A binder for this cobalamin-dependent protein from Streptomyces, of which the sequence shown may be one domain, faced a mixed chemical problem. The site combined hydrophobic side chains, charged groups and the backbone of a β-strand. Burying the first is favorable, but any polar group stripped of water needs a new partner.

Target sequence: MKILLSGTASDSHTWNLVYLGLFLEERGHDIVALGPCVSPRLLTAACRRHAPDAVVLSSVNGHGYRDALAAVRALRAEPGLGALPVAVGGKLGTA

Starting 86-residue minibinder: QSLLEDILRAFFYQGIDEDITSFGYASGPRRAVPLRYENGEFTPFPPPNVESEEELEEAAAAEPDEDIVELANRVAREAREELRNQ

Structure prediction before any mutation:
Amino acid sequence: MKILLSGTASDSHTWNLVYLGLFLEERGHDIVALGPCVSPRLLTAACRRHAPDAVVLSSVNGHGYRDALAAVRALRAEPGLGALPVAVGGKLGTA
Amino acid sequence: QSLLEDILRAFFYQGIDEDITSFGYASGPRRAVPLRYENGEFTPFPPPNVESEEELEEAAAAEPDEDIVELANRVAREAREELRNQ
Repeated sequence: MKILLSGTASDSHTWNLVYLGLFLEERGHDIVALGPCVSPRLLTAACRRHAPDAVVLSSVNGHGYRDALAAVRALRAEPGLGALPVAVGGKLGTA
Repeated sequence: QSLLEDILRAFFYQGIDEDITSFGYASGPRRAVPLRYENGEFTPFPPPNVESEEELEEAAAAEPDEDIVELANRVAREAREELRNQ
């Protein structure tokens, strides 16, 4: 499967993205890695260009829920991307 | 081999420490269903740090996908067993 892997807009961490990319490649997936600090606009543009089967977002800075919500909203509003599966994980926020 | 299973394992193995690992999943045209890993289980929960009234209404209106919650918990149990056998 083709997976677009991205950090979130406010998060500059990369170790989490490197780990996820290697793990998923080992399982036979093709990874399009966008790196950290990706805005919703950059994310939607990359999804149109690469046409992935799924999006994986990761954040470990504690603001990941808000950033991911904005990213998912942008994808759902973009023509042709509204059904794209999105998984978000990491340390997205504390209780 | 399921794509979603591979993704869940990746997050679980990355986040296995004393910290709480959080997952959110949005499948197809549906809204995101945030899950939190706590006390050995993934459970649906309201997203933290939601400040806008619009975001709160969306979170409250979201319905958990029972298949995703069950899948996430099965994968977590399998991954924990894999780690114990290493």

All structures, and all verdicts on whether binding rose, fell or held steady, were computed rather than measured. Each candidate was built from and compared with the reference, the best design so far, and its mutations were kept only if it became the new reference. Mutated residues belong to the binder, and their contact partners to the target.

## Candidate 1

F11Y changed a first-helix residue that packed against Leu20, Val56, Val88 and Gly89, while S22N changed a strand residue that touched Leu92 and paired with Gly90. Predicted stability was essentially unchanged. Tyr11 hydrogen-bonded to the backbone of Leu57, Ala87 and Gly89, and Asn22 to that of Leu92, perhaps only repaying the cost of displacing water.

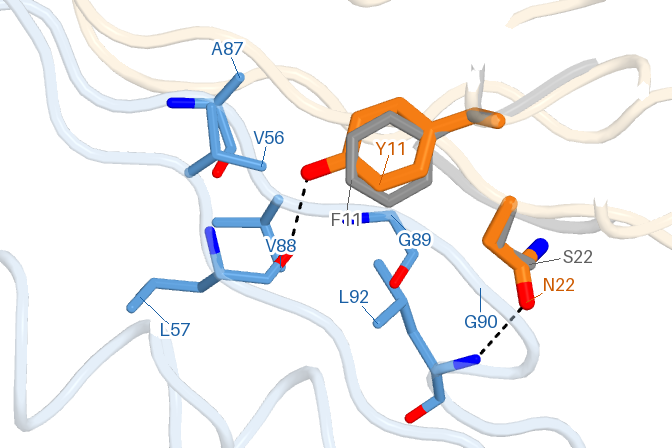
F11Y and S22N near target Val56, Leu57, Gly89 and Leu92, with old side chains gray, new ones orange and target residues blue. Only one of the repeated predictions is pictured each time, with dashes for its possible hydrogen bonds; the text goes by what most predictions agree on, which may be fewer bonds.

## Candidate 2

F45Y altered a loop residue without steady contacts, and E58A removed a second-helix salt bridge to Arg73. The pair was predicted to leave stability intact. Tyr45 only grazed Gly93 and Thr94, and Ala58 made no lasting contact, so the bridge seemed dispensable.

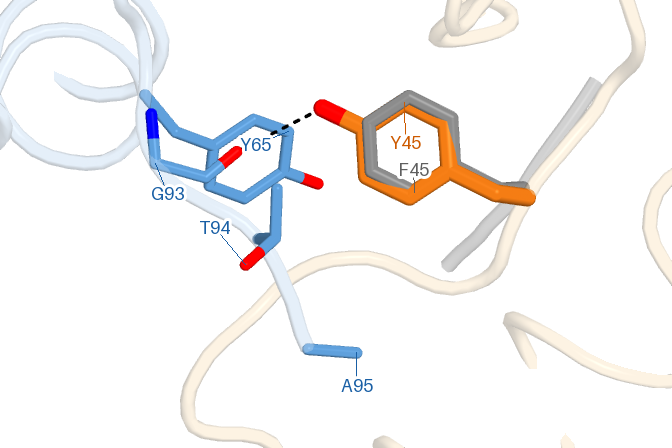
F45Y beside target Tyr65, Gly93, Thr94 and Ala95.

## Candidate 3

Y13R replaced a helix ring lying against Tyr19 and Phe23, and F23V shrank a strand residue that brushed Val88 and Gly89. Little change was predicted. Arg13 still packed on target Phe23, probably through its aliphatic stem, and Val23 remained peripheral.

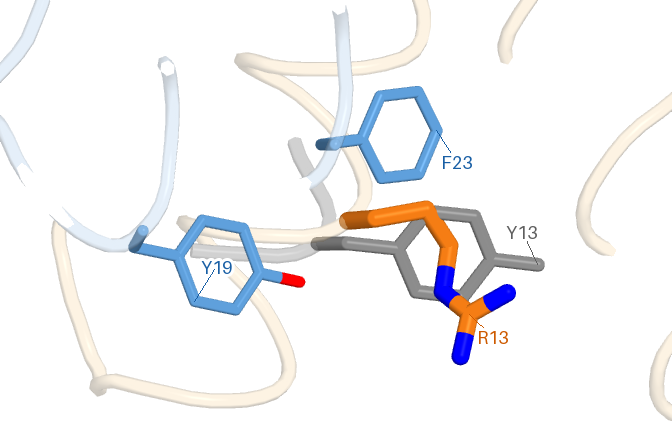
Y13R beside target Tyr19 and Phe23.

## Candidate 4

D19R reversed a loop charge near Lys91, and A26L enlarged a strand residue whose backbone bonded to Arg76 and Val86. The complex was predicted to be about as stable as before. Arg19 found no partner, while Leu26 exchanged those bonds for packing on Ala87, possibly an even trade.

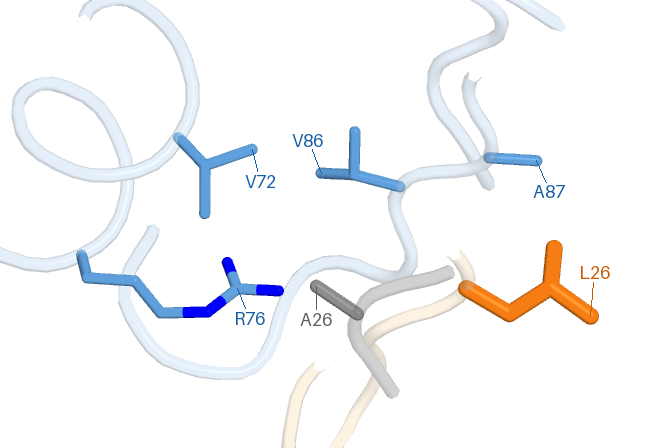
A26L among target Val72, Arg76, Val86 and Ala87.

## Candidate 5

F11Y and F45Y added hydroxyls to the ring packed near Val56 and to the unengaged loop ring. They were predicted neither to stabilize nor to destabilize the complex. Tyr11 repeated its bonds to the target backbone, and Tyr45 barely reached Ala95.

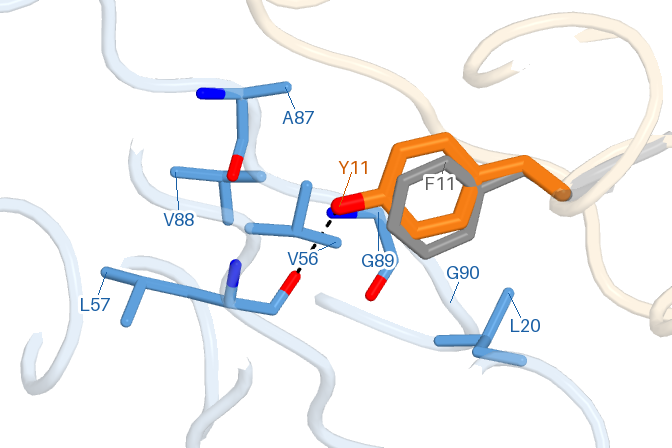
F11Y among target Leu20, Val56, Leu57 and Gly89.

## Candidate 6

D6S shortened a helix residue that packed on Arg27 and hydrogen-bonded to His29, and I20L reshaped a loop residue skimming Lys91. Predicted stability held steady. Ser6 kept the His29 bond, suggesting that a charge was unnecessary. Leu20 packed on Trp15, Val60, Gly90 and Lys91 without net benefit.

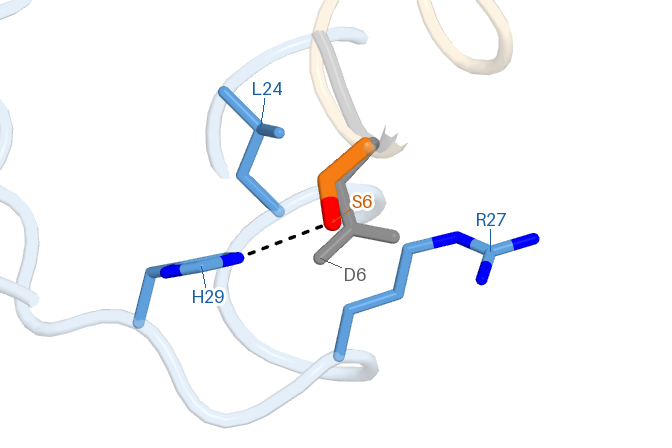
D6S beside target Leu24, Arg27 and His29.

## Candidate 7

D6E lengthened the partner of His29, and F23K placed a charge on the strand near Val88 and Gly89. Together they were predicted to destabilize the complex greatly. No reliable binding arrangement emerged, so contacts could not explain the loss or assign it to either mutation.

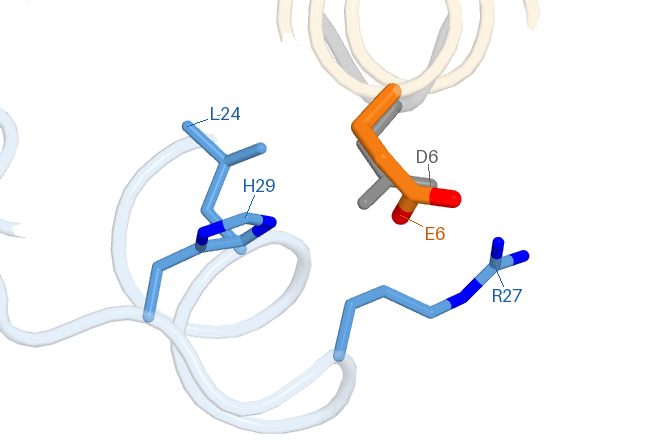
D6E with target Leu24, Arg27 and His29.

## Candidate 8

F11Y returned to the site near Val56, now with T21V at a strand position grazing Gly90. The prediction was again neutral. Val21 remained marginal, and Tyr11 bonded to the Leu57 and Gly89 backbone. Across its different pairings, tyrosine had brought extra hydrogen bonds but no evident advantage.

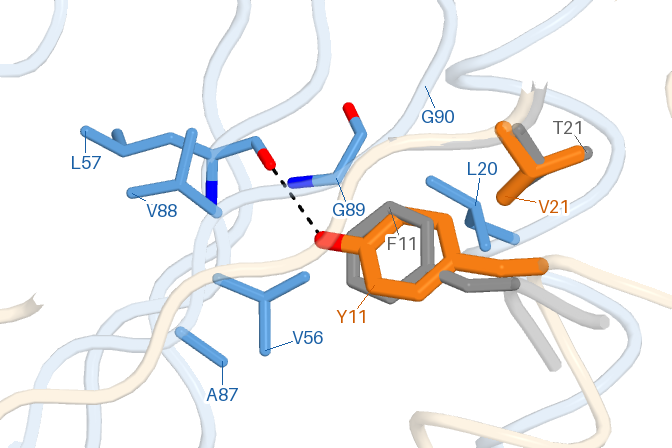
F11Y and T21V near target Val56, Leu57, Gly89 and Gly90.

## Candidate 9

T21L enlarged the residue grazing Gly90, and P34F replaced a second-strand proline resting on Tyr65. This pair was predicted to stabilize the complex and became the reference. Leu21 now packed on Gly90 and Phe34 on Tyr65, while binder Arg36 bonded to the Gly93 backbone. Larger hydrophobic side chains plausibly covered the surface better, although their contributions were not separated.

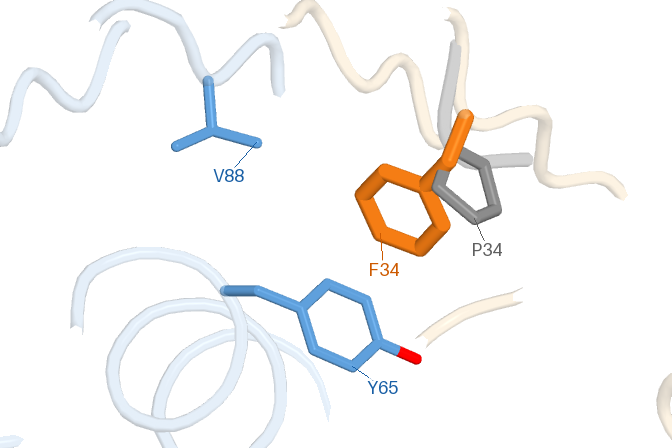
P34F beside target Tyr65 and Val88.

## Candidate 10

G15N changed a helix residue with no steady contact, and E51L removed a loop salt bridge to Arg66. A more stable complex was predicted, and both mutations entered the reference. Asn15 stayed unengaged, but Leu51 packed on Leu69. Binder Val50 also settled against Tyr65 and Arg66, and binder Glu18 paired with Lys91. The added nonpolar packing may have outweighed the lost bridge.

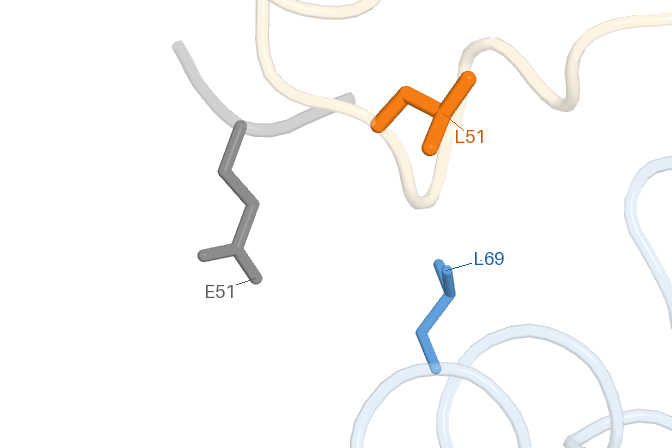
E51L near target Leu69, with the old binder overlaid on the new pose.

## Candidate 11

F11Q replaced the ring lying among Leu20, Val56, Ser58, Val88 and Gly89, while A26L revisited the strand beside Arg76 and Val86. Severe destabilization was predicted. Gln11 retained only Leu20 and Gly89, whereas Leu26 kept its backbone bonds and reached Val72. Since A26L had been tolerated earlier, the likelier cause was a smaller, polar side chain in a hydrophobic hollow.

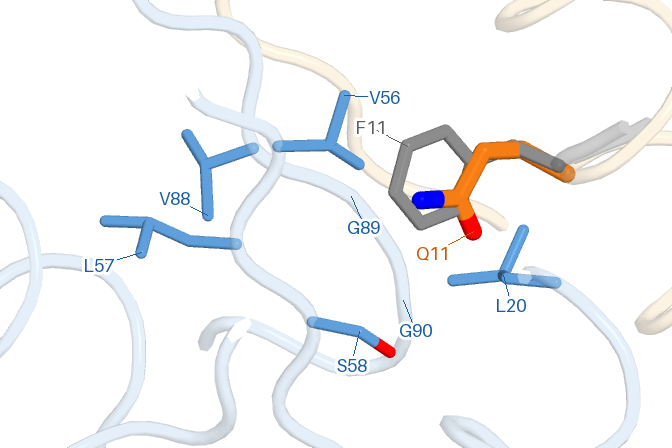
F11Q among target Leu20, Val56, Ser58, Val88 and Gly89.

## Candidate 12

L3R and L21R put charges in place of a helix leucine on Met1 and Ile3 and the strand leucine on Gly90. The complex was predicted to be far less stable. Arg3 lost Ile3, and Arg21 scarcely touched Gly90. Either could have suffered from bringing a guanidinium group against nonpolar surface.

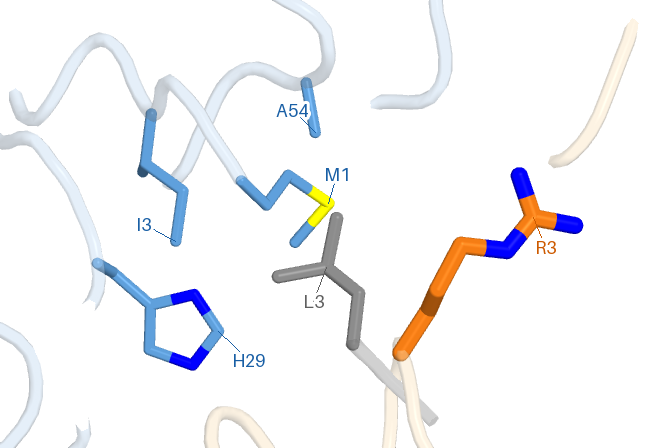
L3R near target Met1, Ile3, His29 and Ala54.

## Candidate 13

D6Q extended the residue beside Arg27 and His29, and S22L enlarged the serine touching Tyr65, Gly90 and Leu92. These mutations were predicted to destabilize the complex. Gln6 preserved its contacts, while Leu22 exchanged Tyr65 for Gly93. Binder Ala10 and Gln14 lost packing on Leu24 and Leu20, respectively, hinting at a displaced helix.

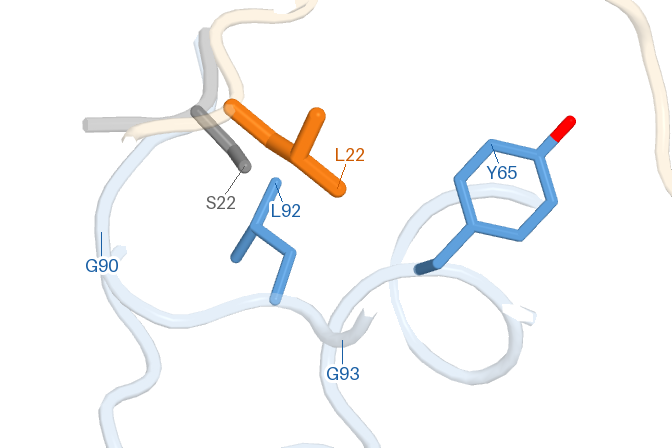
S22L near target Tyr65, Gly90, Leu92 and Gly93.

## Candidate 14

G28N and P29M altered a loop where the glycine backbone bonded to Arg76 and the proline brushed Arg76 and Gly82. No appreciable shift in stability was predicted. Asn28 lost that bond, but Met29 supplied one and packed on Arg76 and Gly82, apparently compensating.

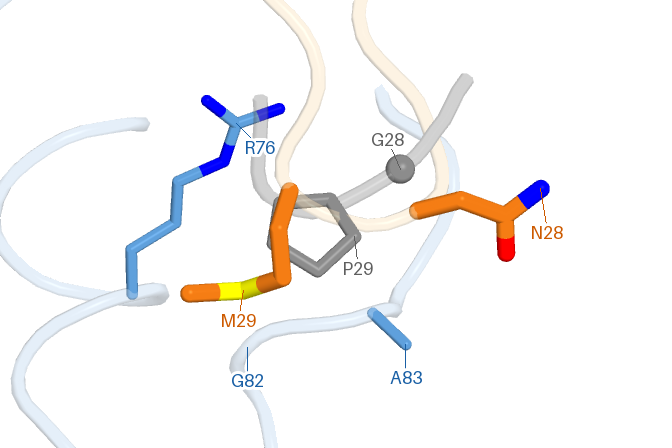
P29M and G28N near target Arg76, Gly82 and Ala83.

## Candidate 15

I16R and A32I changed loop residues that had no steady target contacts. The candidate was predicted to stabilize the complex and took over as the reference. Arg16 hydrogen-bonded to Tyr19, and Ile32 lightly touched Ala68, Leu69, Val72 and Val88. Binder Ser22 also gained a bond to Tyr65. The benefit could have come from the polar contacts, from filling space near the target helix, or both.

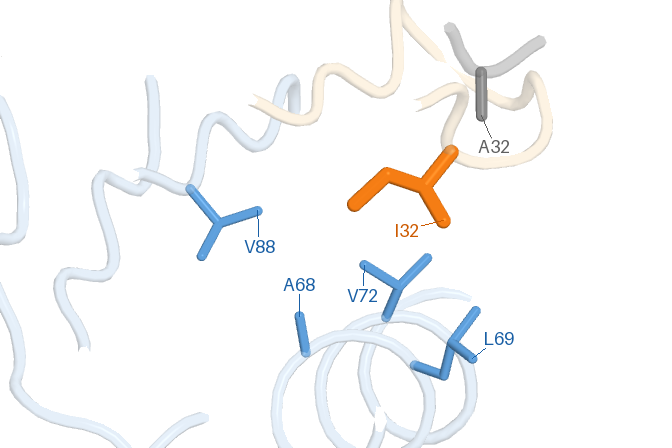
A32I near target Ala68, Leu69, Val72 and Val88.

## Candidate 16

S22T added a methyl group to the serine bonded to Tyr65 and Gly90, and A59V enlarged a second-helix residue without target contacts. Predicted stability fell. Thr22 lost the Tyr65 bond, Val59 remained unengaged, and binder Val50 slipped off Arg66 and Leu69.

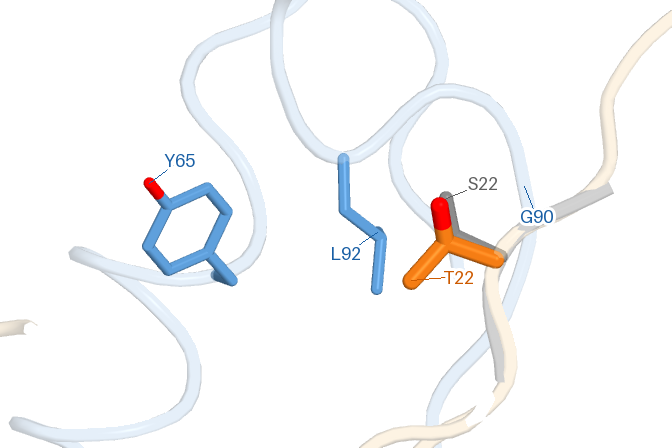
S22T beside target Tyr65, Gly90 and Leu92.

## Candidate 17

E18S changed a loop residue that by now lacked a steady partner, and S22T again altered the serine beside Tyr65. This combination was also predicted to destabilize the complex. Ser18 grazed Lys91. Thr22 kept the Tyr65 bond, so its loss could not explain both threonine results. Binder Val50 again left Arg66 and Leu69, suggesting that the branched side chain disturbed nearby packing.

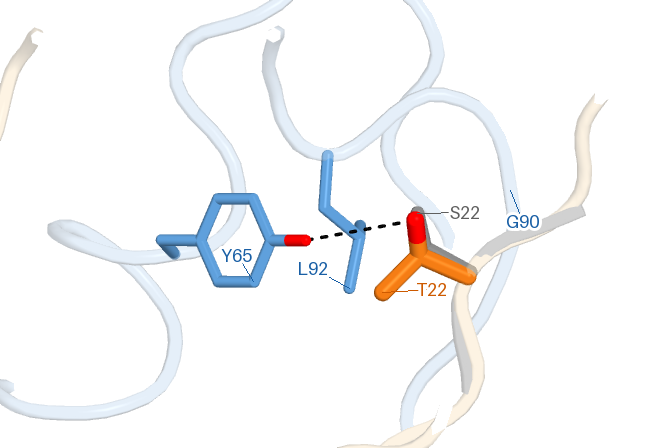
S22T with target Tyr65, Gly90 and Leu92.

## Candidate 18

F34M replaced the ring now spanning Tyr65, Leu69 and Leu92, and R36N shortened a strand neighbor that brushed Ala95. A less stable complex was predicted. Met34 missed Leu69, Asn36 lost contact, and binder Ser22 no longer bonded to Tyr65. A flexible chain may have covered this patch less well than a flat ring.

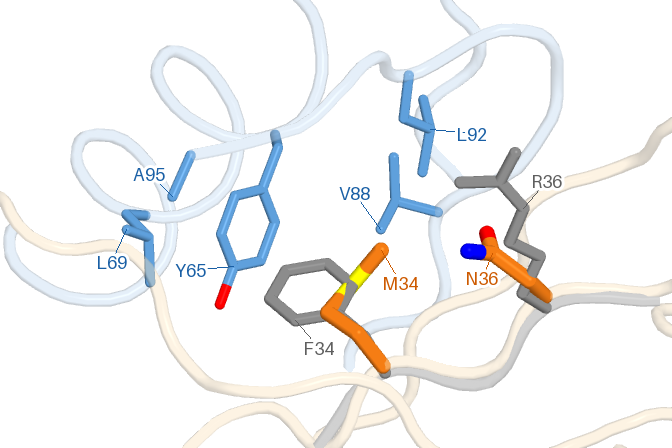
F34M and R36N near target Tyr65, Leu69, Leu92 and Ala95.

## Candidate 19

D6E lengthened the aspartate against Arg27 and His29, while F34I replaced the ring over Tyr65, Leu69 and Leu92. The pair was predicted to destabilize the complex sharply. Glu6 kept the His29 bond but lost its packing, and Ile34, like methionine, missed Leu69. Every longer side chain tried at position 6 had accompanied a loss, though never as the sole mutation.

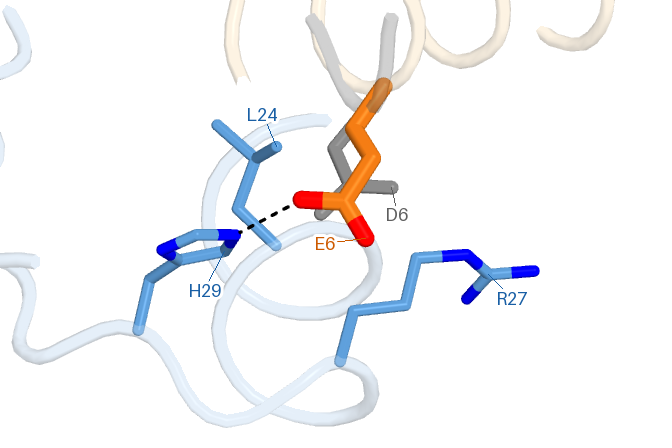
D6E near target Leu24, Arg27 and His29.

## What the target favored

Candidate 15 was the best design overall. It carried G15N, I16R, T21L, A32I, P34F and E51L, and was predicted, with a confidently modelled interface, to form a far more stable complex than the starting design.

Final sequence: QSLLEDILRAFFYQNRDEDILSFGYASGPRRIVFLRYENGEFTPFPPPNVLSEEELEEAAAAEPDEDIVELANRVAREAREELRNQ

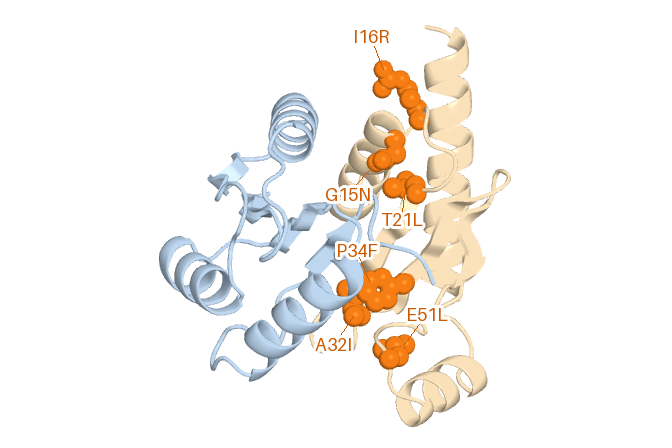
The final complex, with the target pale blue, the binder pale orange and side chains that differ from the start as orange spheres.

The modelled interface rested on the binder's first helix, a strand whose residues 22, 24 and 26 paired with target Gly90, Val88 and Val86, and packing around target Tyr65. Because mutations came in pairs, the preferences at individual positions remained inferences.

The predictions favored an aromatic ring at binder position 11, leucine at 3 and 21, and a short hydrogen-bonding residue at 6 facing target His29. They also favored serine at binder position 22, phenylalanine at 34, hydrophobic residues at 32 and 51 near target Leu69, and arginine at 16 reaching target Tyr19.

They argued against glutamine at binder position 11, arginine at 3 or 21, longer side chains at 6, threonine or leucine at 22, and loss of the ring at 34, with doubt also over lysine at 23. Extra hydrogen bonds did not reliably improve predicted binding, whereas each gain came with a larger or more hydrophobic side chain against the target.